Redesigning a minibinder against a MerR family regulator

The surface covered by this 93-residue minibinder had two parts: an extended loop near the target's N terminus, and an adjoining group of helices bearing both hydrophobic and charged side chains. The target was a MerR family transcriptional regulator from a Gammaproteobacteria bacterium. All complexes were modelled, so both structures and binding outcomes are predictions rather than measurements.

Target sequence: MASTPKQTLTGLILDDNCLFTLDEMSKACAVRIEFIIELVDEGIVEPMQRQRKQSQWSFTGRSMLRVRKARRLQQDLGINLAGIALVLDMLEENERLRERLSRLL

Starting binder: EEEEEEEEEEAQELIEENQDEIVDAMREAMKEMENGEPIGSIEIEINGEEATMSMLDKPKQNQLFVSFDFEDSFRDYGILFPKEELDEFLKNQ

Predicted structure:
Amino acid sequence: MASTPKQTLTGLILDDNCLFTLDEMSKACAVRIEFIIELVDEGIVEPMQRQRKQSQWSFTGRSMLRVRKARRLQQDLGINLAGIALVLDMLEENERLRERLSRLL
Amino acid sequence: EEEEEEEEEEAQELIEENQDEIVDAMREAMKEMENGEPIGSIEIEINGEEATMSMLDKPKQNQLFVSFDFEDSFRDYGILFPKEELDEFLKNQ
């Protein structure tokens, strides 16, 4: 057995590997629950069980990131939710294209 | 597939390279939560980039969730840590 090293923290990517309740999303993103519900209504984020009660909704880490980005866009730019949805979709597509390009070069 | 593995490896390296700073921030966040704040939120610097580290309780999973909100980037990583092990972990750092 190797020496007993200092314990390390284990990271994860905030994507589909973790699930959060509506309350956890509100706390982690520093937004009111009503804001998250508005984002769901606009299709900016989607809970895994949209057809169930809000108390039963689960959100992925990817959804958490989108809520944070939406908050920043609203606070910094003052655009409406439809505009936020468009910006977020474009930024994510840009990231996908850049990743594909980096592999070709 | 390879993209996801590479991203996970990069995130793990960042956490390991900055573990002392992250642990210090976790201690401060715990003090905020013990003082009645619903979430611990601490400014931190990771590899020269400023972020807000947030720590919150996930009681059904008996875990603490730590995440990093970078102002200038769309970084996607965090830490899920067993709540029952946290006090001992922090003492051994």

The binder's first helix and fourth strand lay along the target loop, while its second and third strands faced the helices. Each variant was made from the template, meaning the best design so far.

1. With K58R/F68S, predicted affinity for the target fell. Binder K58 had formed a salt bridge with target E24 and contacted target L19 and F20, while binder F68 only grazed target R68. The variant could not be placed reliably, leaving the cause open.

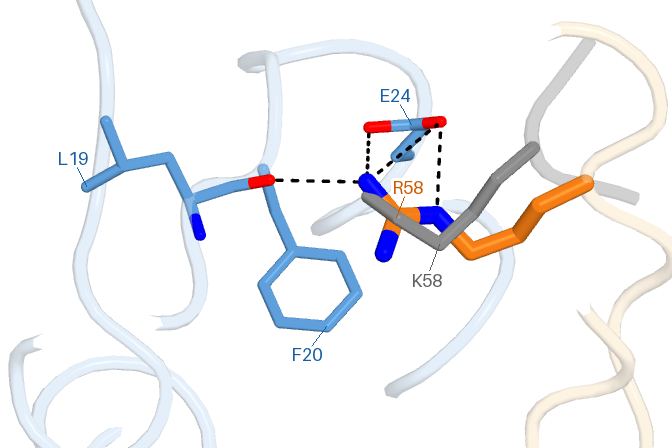
K58R beside target L19, F20 and E24, with the old side chain gray, the new one orange and target residues blue. Here and below, any dashes link polar atoms that lie close in one sampled model; the description keeps to bonds found in a majority of the models.

2. Q19I/I39A made the binder inferior to the template in predicted binding. Binder Q19 had hydrogen-bonded to the backbone of target Q7 and L9, which an isoleucine side chain cannot do, and the binder shifted. That loss probably mattered more than trimming binder I39, whose contacts were marginal.

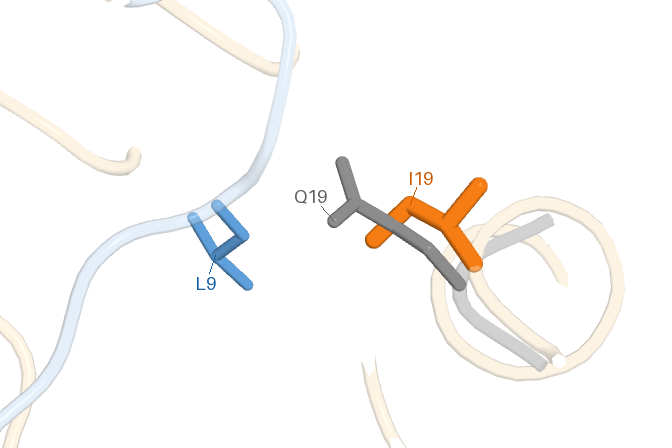
Q19I beside target L9.

3. A11P/F89D weakened modelled binding. Binder F89 had rested against target Q7 and L9, whereas aspartate found no lasting partner. Binder P11 packed against target I13 in a shifted pose, but proline tends to disrupt helices, so either change could have been responsible.

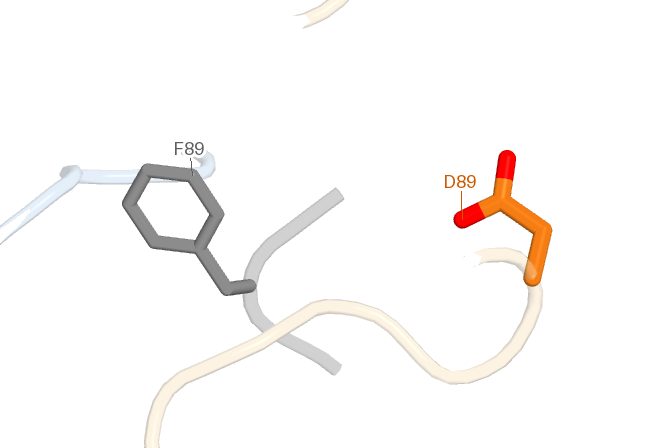
F89D, with no target residue near enough to draw.

4. When E3D/L56K was introduced, predicted binding declined sharply. Binder E3 had paired with target R103, and binder L56 had covered target A28. No dependable pose emerged, but the shorter acid may have lacked reach, and lysine may have suited the nonpolar contact poorly.

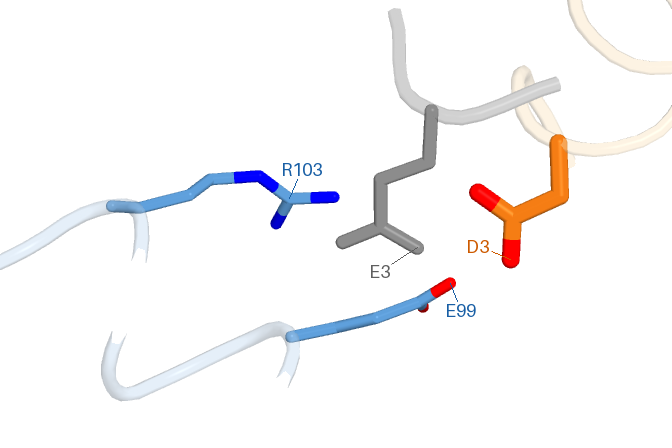
E3D on the earlier pose, beside target E99 and R103.

5. The L56V/F74Y variant was predicted to be the stronger binder. Binder V56 kept target A28 and added K27, while binder Y74 kept target K69 and exchanged L91 for R72. A more polar ring plausibly suited these basic neighbours, though neither change was tested alone. Both entered the template.

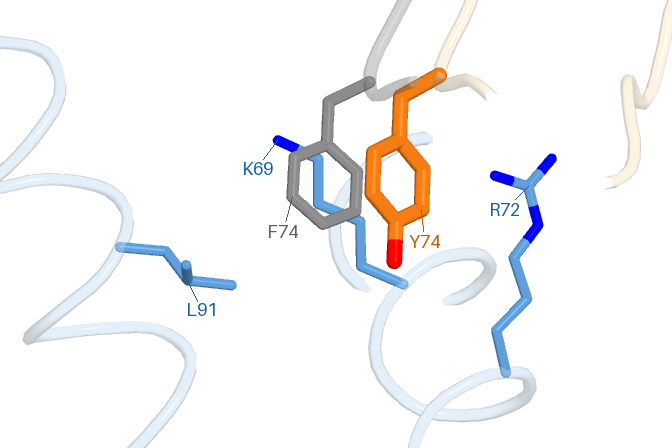
F74Y among target K69, R72 and L91.

6. The modelled grip of the F89N/Q93Y variant loosened greatly. Binder N89 retained target Q7 but lost L9, and binder Y93 gave up the glutamine's contacts with target K6 and Q7. The pose shifted, presumably because the binder's C terminus no longer secured the loop.

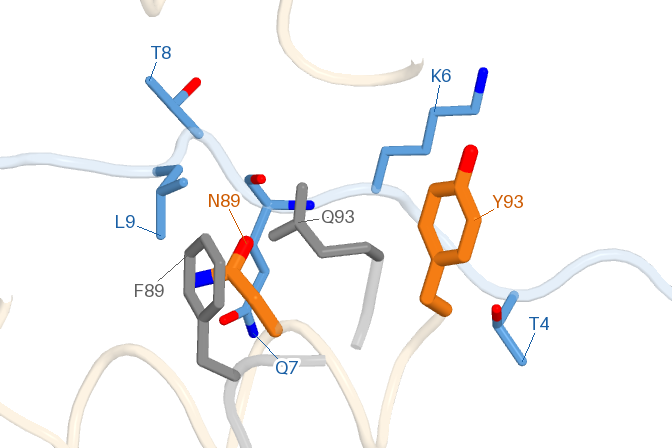
F89N/Q93Y beside target T4, K6, Q7, T8 and L9.

7. With I15W/Y74E, computed affinity fell steeply, and the binder's placement was uncertain. Tryptophan may have been too bulky where binder I15 had met target L9, while glutamate removed the ring that had lain against target K69 and R72.

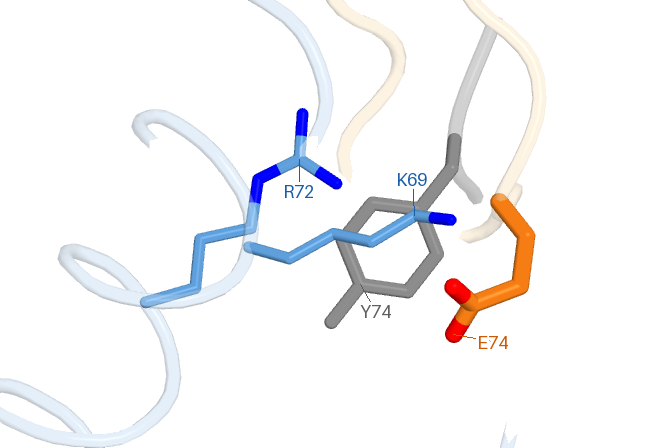
Y74E on the earlier pose, beside target K69 and R72.

8. F70M/Y74R left predicted binding about on par with the template, which was retained. Binder M70 preserved a backbone hydrogen bond to target R72, a contact needing no particular side chain. Binder R74 traded ring packing for a salt bridge with target E95, perhaps an even exchange.

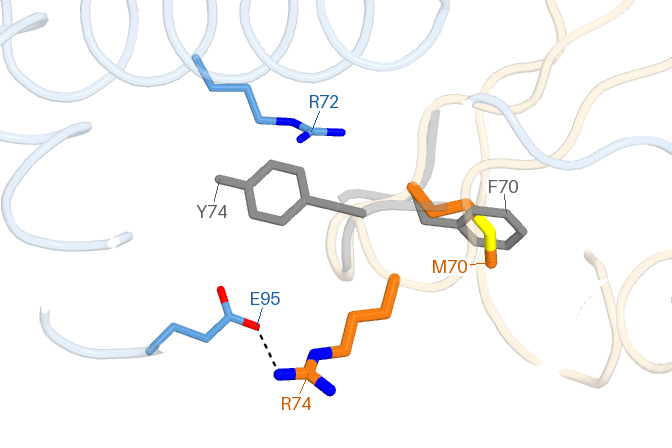
F70M/Y74R beside target R72 and E95.

9. Q12R/F89W weakened predicted binding. Binder R12 lost the glutamine's hydrogen bonds to the backbone of target L9 and G11, and binder W89 kept target L9 but not Q7. As the pose shifted, binder I15 and Q19 also lost contacts, suggesting a poorer fit along the loop.

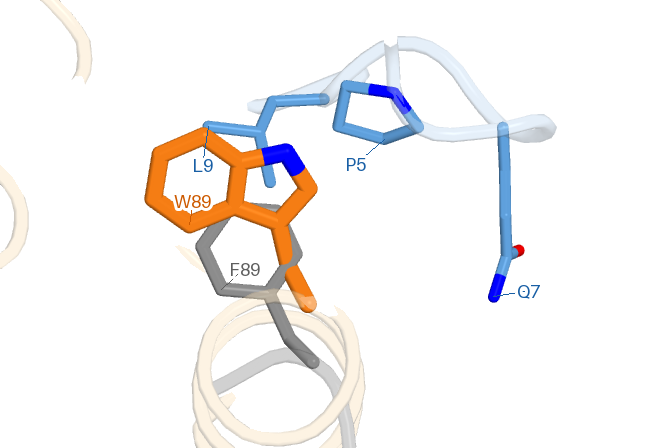
F89W beside target P5, Q7 and L9.

10. When P38F/L80F was introduced, modelled binding held roughly steady. Binder F38 reached target E24, K27 and A28, and binder F80 met target L14, C18 and F20. However, the binder moved, and losses such as binder I22 leaving target L9 may have offset the new packing. Neither change was kept.

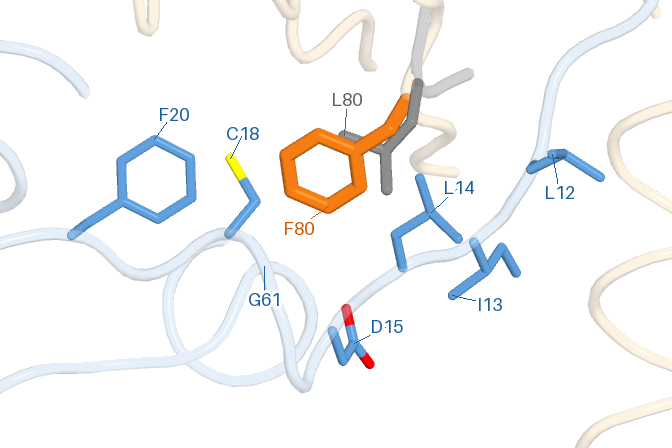
L80F among target L12, L14, C18, F20 and their neighbours.

11. The D69V/Y74I variant was predicted to be much the weaker binder and had no well-defined pose. Valine could not reproduce the salt bridges from binder D69 to target R71 and R72, and isoleucine removed the ring beside that same basic patch. Either loss could have contributed.

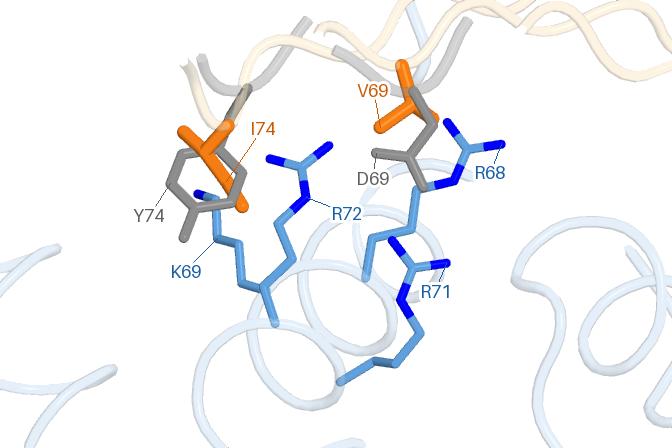
D69V/Y74I on the earlier pose, beside target R68, K69, R71 and R72.

12. The computed grip of the Q61Y/D76F variant loosened markedly. Binder D76 had paired with the backbone of target L14 and packed against target L65; phenylalanine merely brushed L65 in a shifted pose. Binder position 61 remained peripheral, so bulk at 76 seemed the likelier cause.

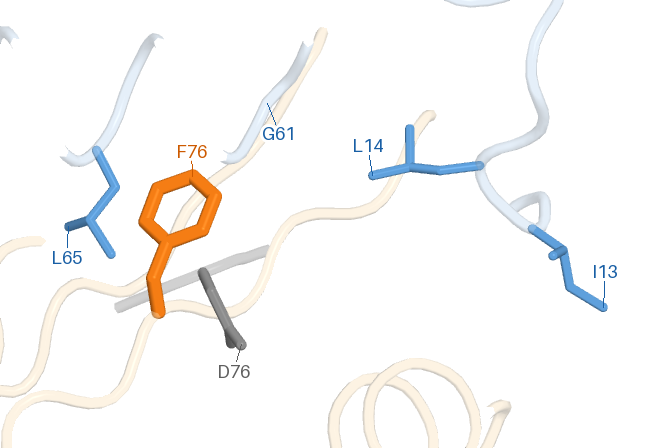
D76F beside target I13, L14, G61 and L65.

13. With F70D/Q93N, predicted affinity dropped heavily, and no reliable pose remained. Binder Q93 had held target K6 and Q7, which a shorter amide might miss. Binder F70 had bonded to target R72 through its backbone, so aspartate may have acted indirectly, by unsettling the strand.

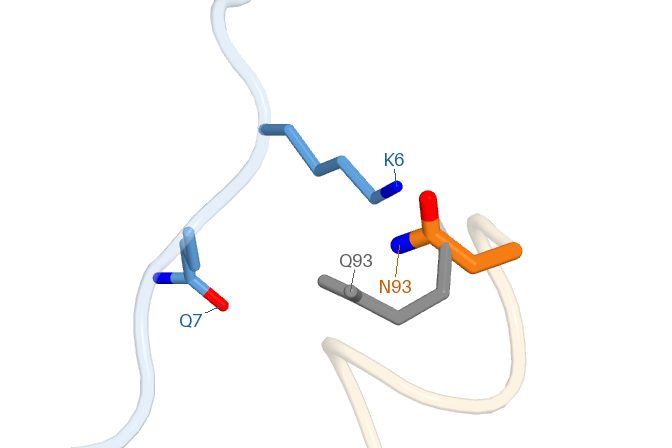
Q93N on the earlier pose, beside target K6 and Q7.

14. In modelled binding, Q12E/K58R was inferior to the template. Binder E12 made no persistent contact with the target loop. Binder R58 kept the hydrogen bond to target L19 but, despite its positive charge, lost the salt bridge with target E24 as the pose shifted.

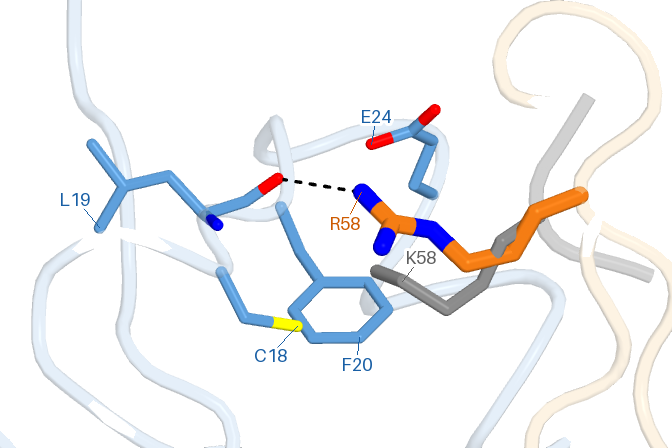
K58R beside target C18, L19, F20 and E24.

15. K58R/F89V greatly weakened predicted binding. Binder R58 again missed target E24, while binder V89 still touched target Q7 and L9 in an altered pose. Valine offered less packing surface, but the contacts did not fully explain so large a drop.

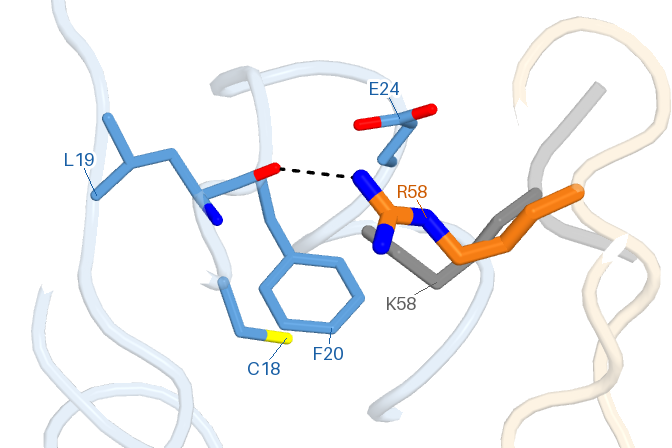
K58R with target C18, L19, F20 and E24.

16. When E8K/F68P was introduced, computed binding declined severely, leaving no trustworthy pose. Binder E8 had leaned on target I13. Binder F68 had scarcely met the target, but proline there may have distorted the third strand, which carried several interface residues.

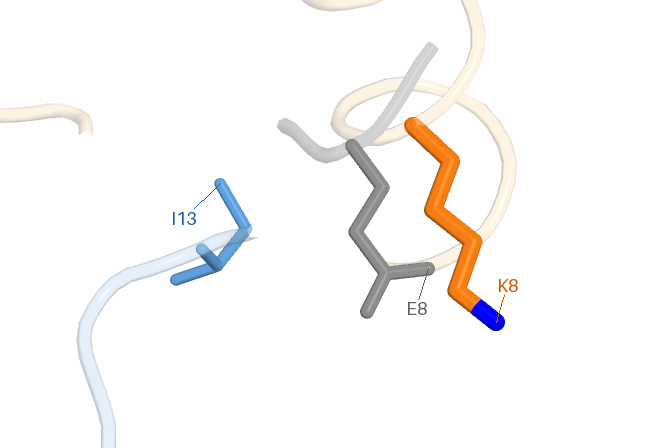
E8K on the earlier pose, beside target I13.

17. The Q12S/S54Y variant was predicted to be neither clearly stronger nor weaker. Binder S12 kept the hydrogen bond to target G11 but lost that to L9, while binder Y54 gained packing against target A28 and A30. The effects may have cancelled, and the template stayed.

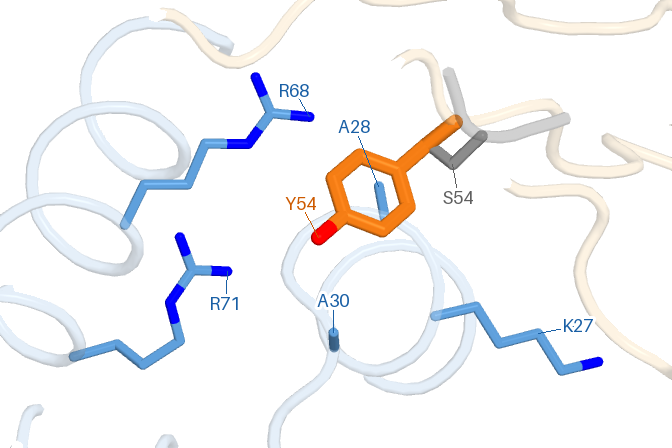
S54Y among target K27, A28, A30, R68 and R71.

18. The modelled grip of the S67F/D76N variant tightened greatly. Binder S67 had only hydrogen-bonded to target R68; phenylalanine nestled among target L14, A28, M64, L65 and R68. Binder N76 gave up pairing with target L14, bonded to the backbone of target L65 and reached target K69. The pose shifted, and binder Q12 lost its loop hydrogen bonds. Filling a largely hydrophobic pocket plausibly helped, though the two changes could not be separated. Both were carried forward.

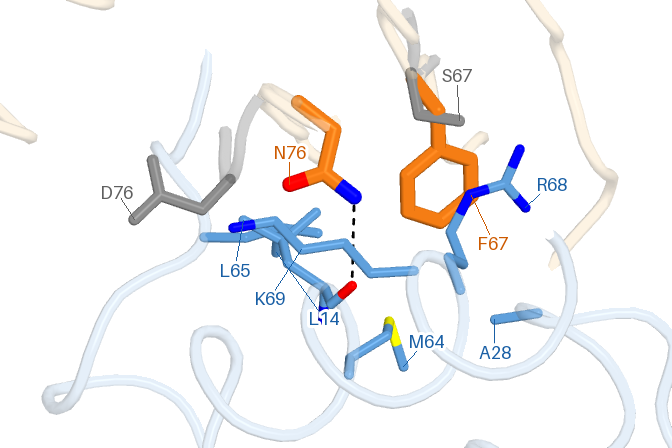
S67F/D76N among target L14, A28, M64, L65, R68 and K69.

19. With Y74E/F81R, predicted affinity fell sharply. In the new template, binder Y74 had packed against target R72, L73 and L91 and hydrogen-bonded to target D76, while binder F81 had covered target L9, T10 and G11. A salt bridge from binder E74 to target K69 and a hydrogen bond from binder R81 to target T10 apparently could not replace that packing.

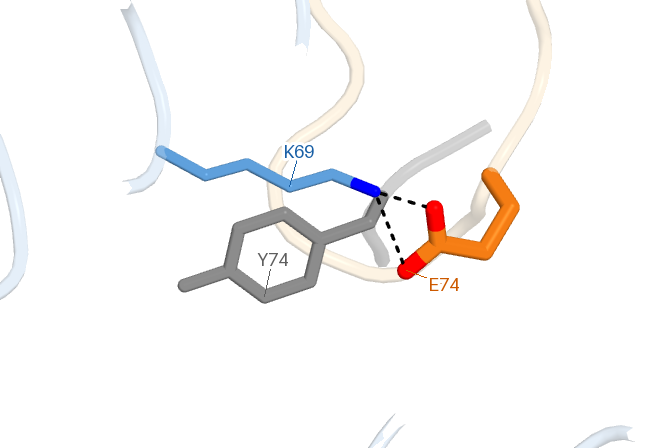
Y74E beside target K69.

The best design was variant 18, carrying L56V/S67F/F74Y/D76N, and it was predicted to bind far better than the starting binder.

Final binder: EEEEEEEEEEAQELIEENQDEIVDAMREAMKEMENGEPIGSIEIEINGEEATMSMVDKPKQNQLFVFFDFEDSYRNYGILFPKEELDEFLKNQ

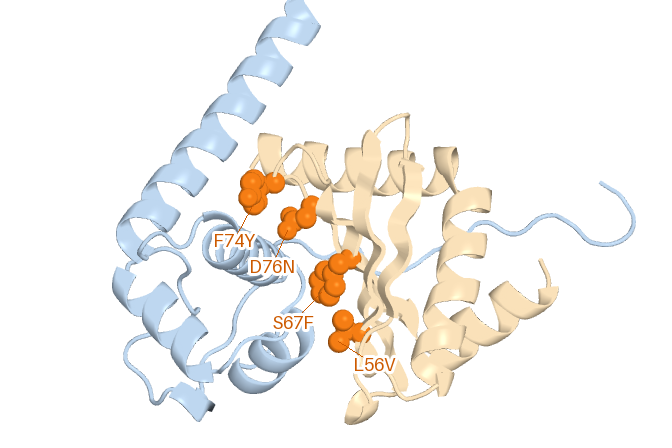
The final complex, with the target pale blue, the binder pale orange and side chains that differ from the start as orange spheres.

Against the target's helices, the predictions favored aromatic packing bordered by complementary charges. Binder F65 and F67 covered the hydrophobic surface around target L14, A28 and M64, accompanied by a compact valine at binder position 56, a small amide at 76 and tyrosine at 74, where arginine was also tolerated in an earlier template. Binder K58 and D69 paired with target E24 and R68, respectively.

Along the target loop, the predictions favored backbone hydrogen bonds and a nonpolar cover for target L9. Binder G78 and L80 paired with target L14 and L12, the amide of binder Q19 held the loop backbone, and binder I15, M26, F81 and F89 surrounded the leucine.

Because changes came in pairs, the cautions are inferences. The predictions disfavored replacing binder F89 or Q19, arginine at 58 or 81, acids at 70 or 74, losing the acid at 69, a large ring at 76, and proline within a helix or strand. Variants with extra rings at binder positions 38, 54 or 80 made new contacts without a clear predicted gain.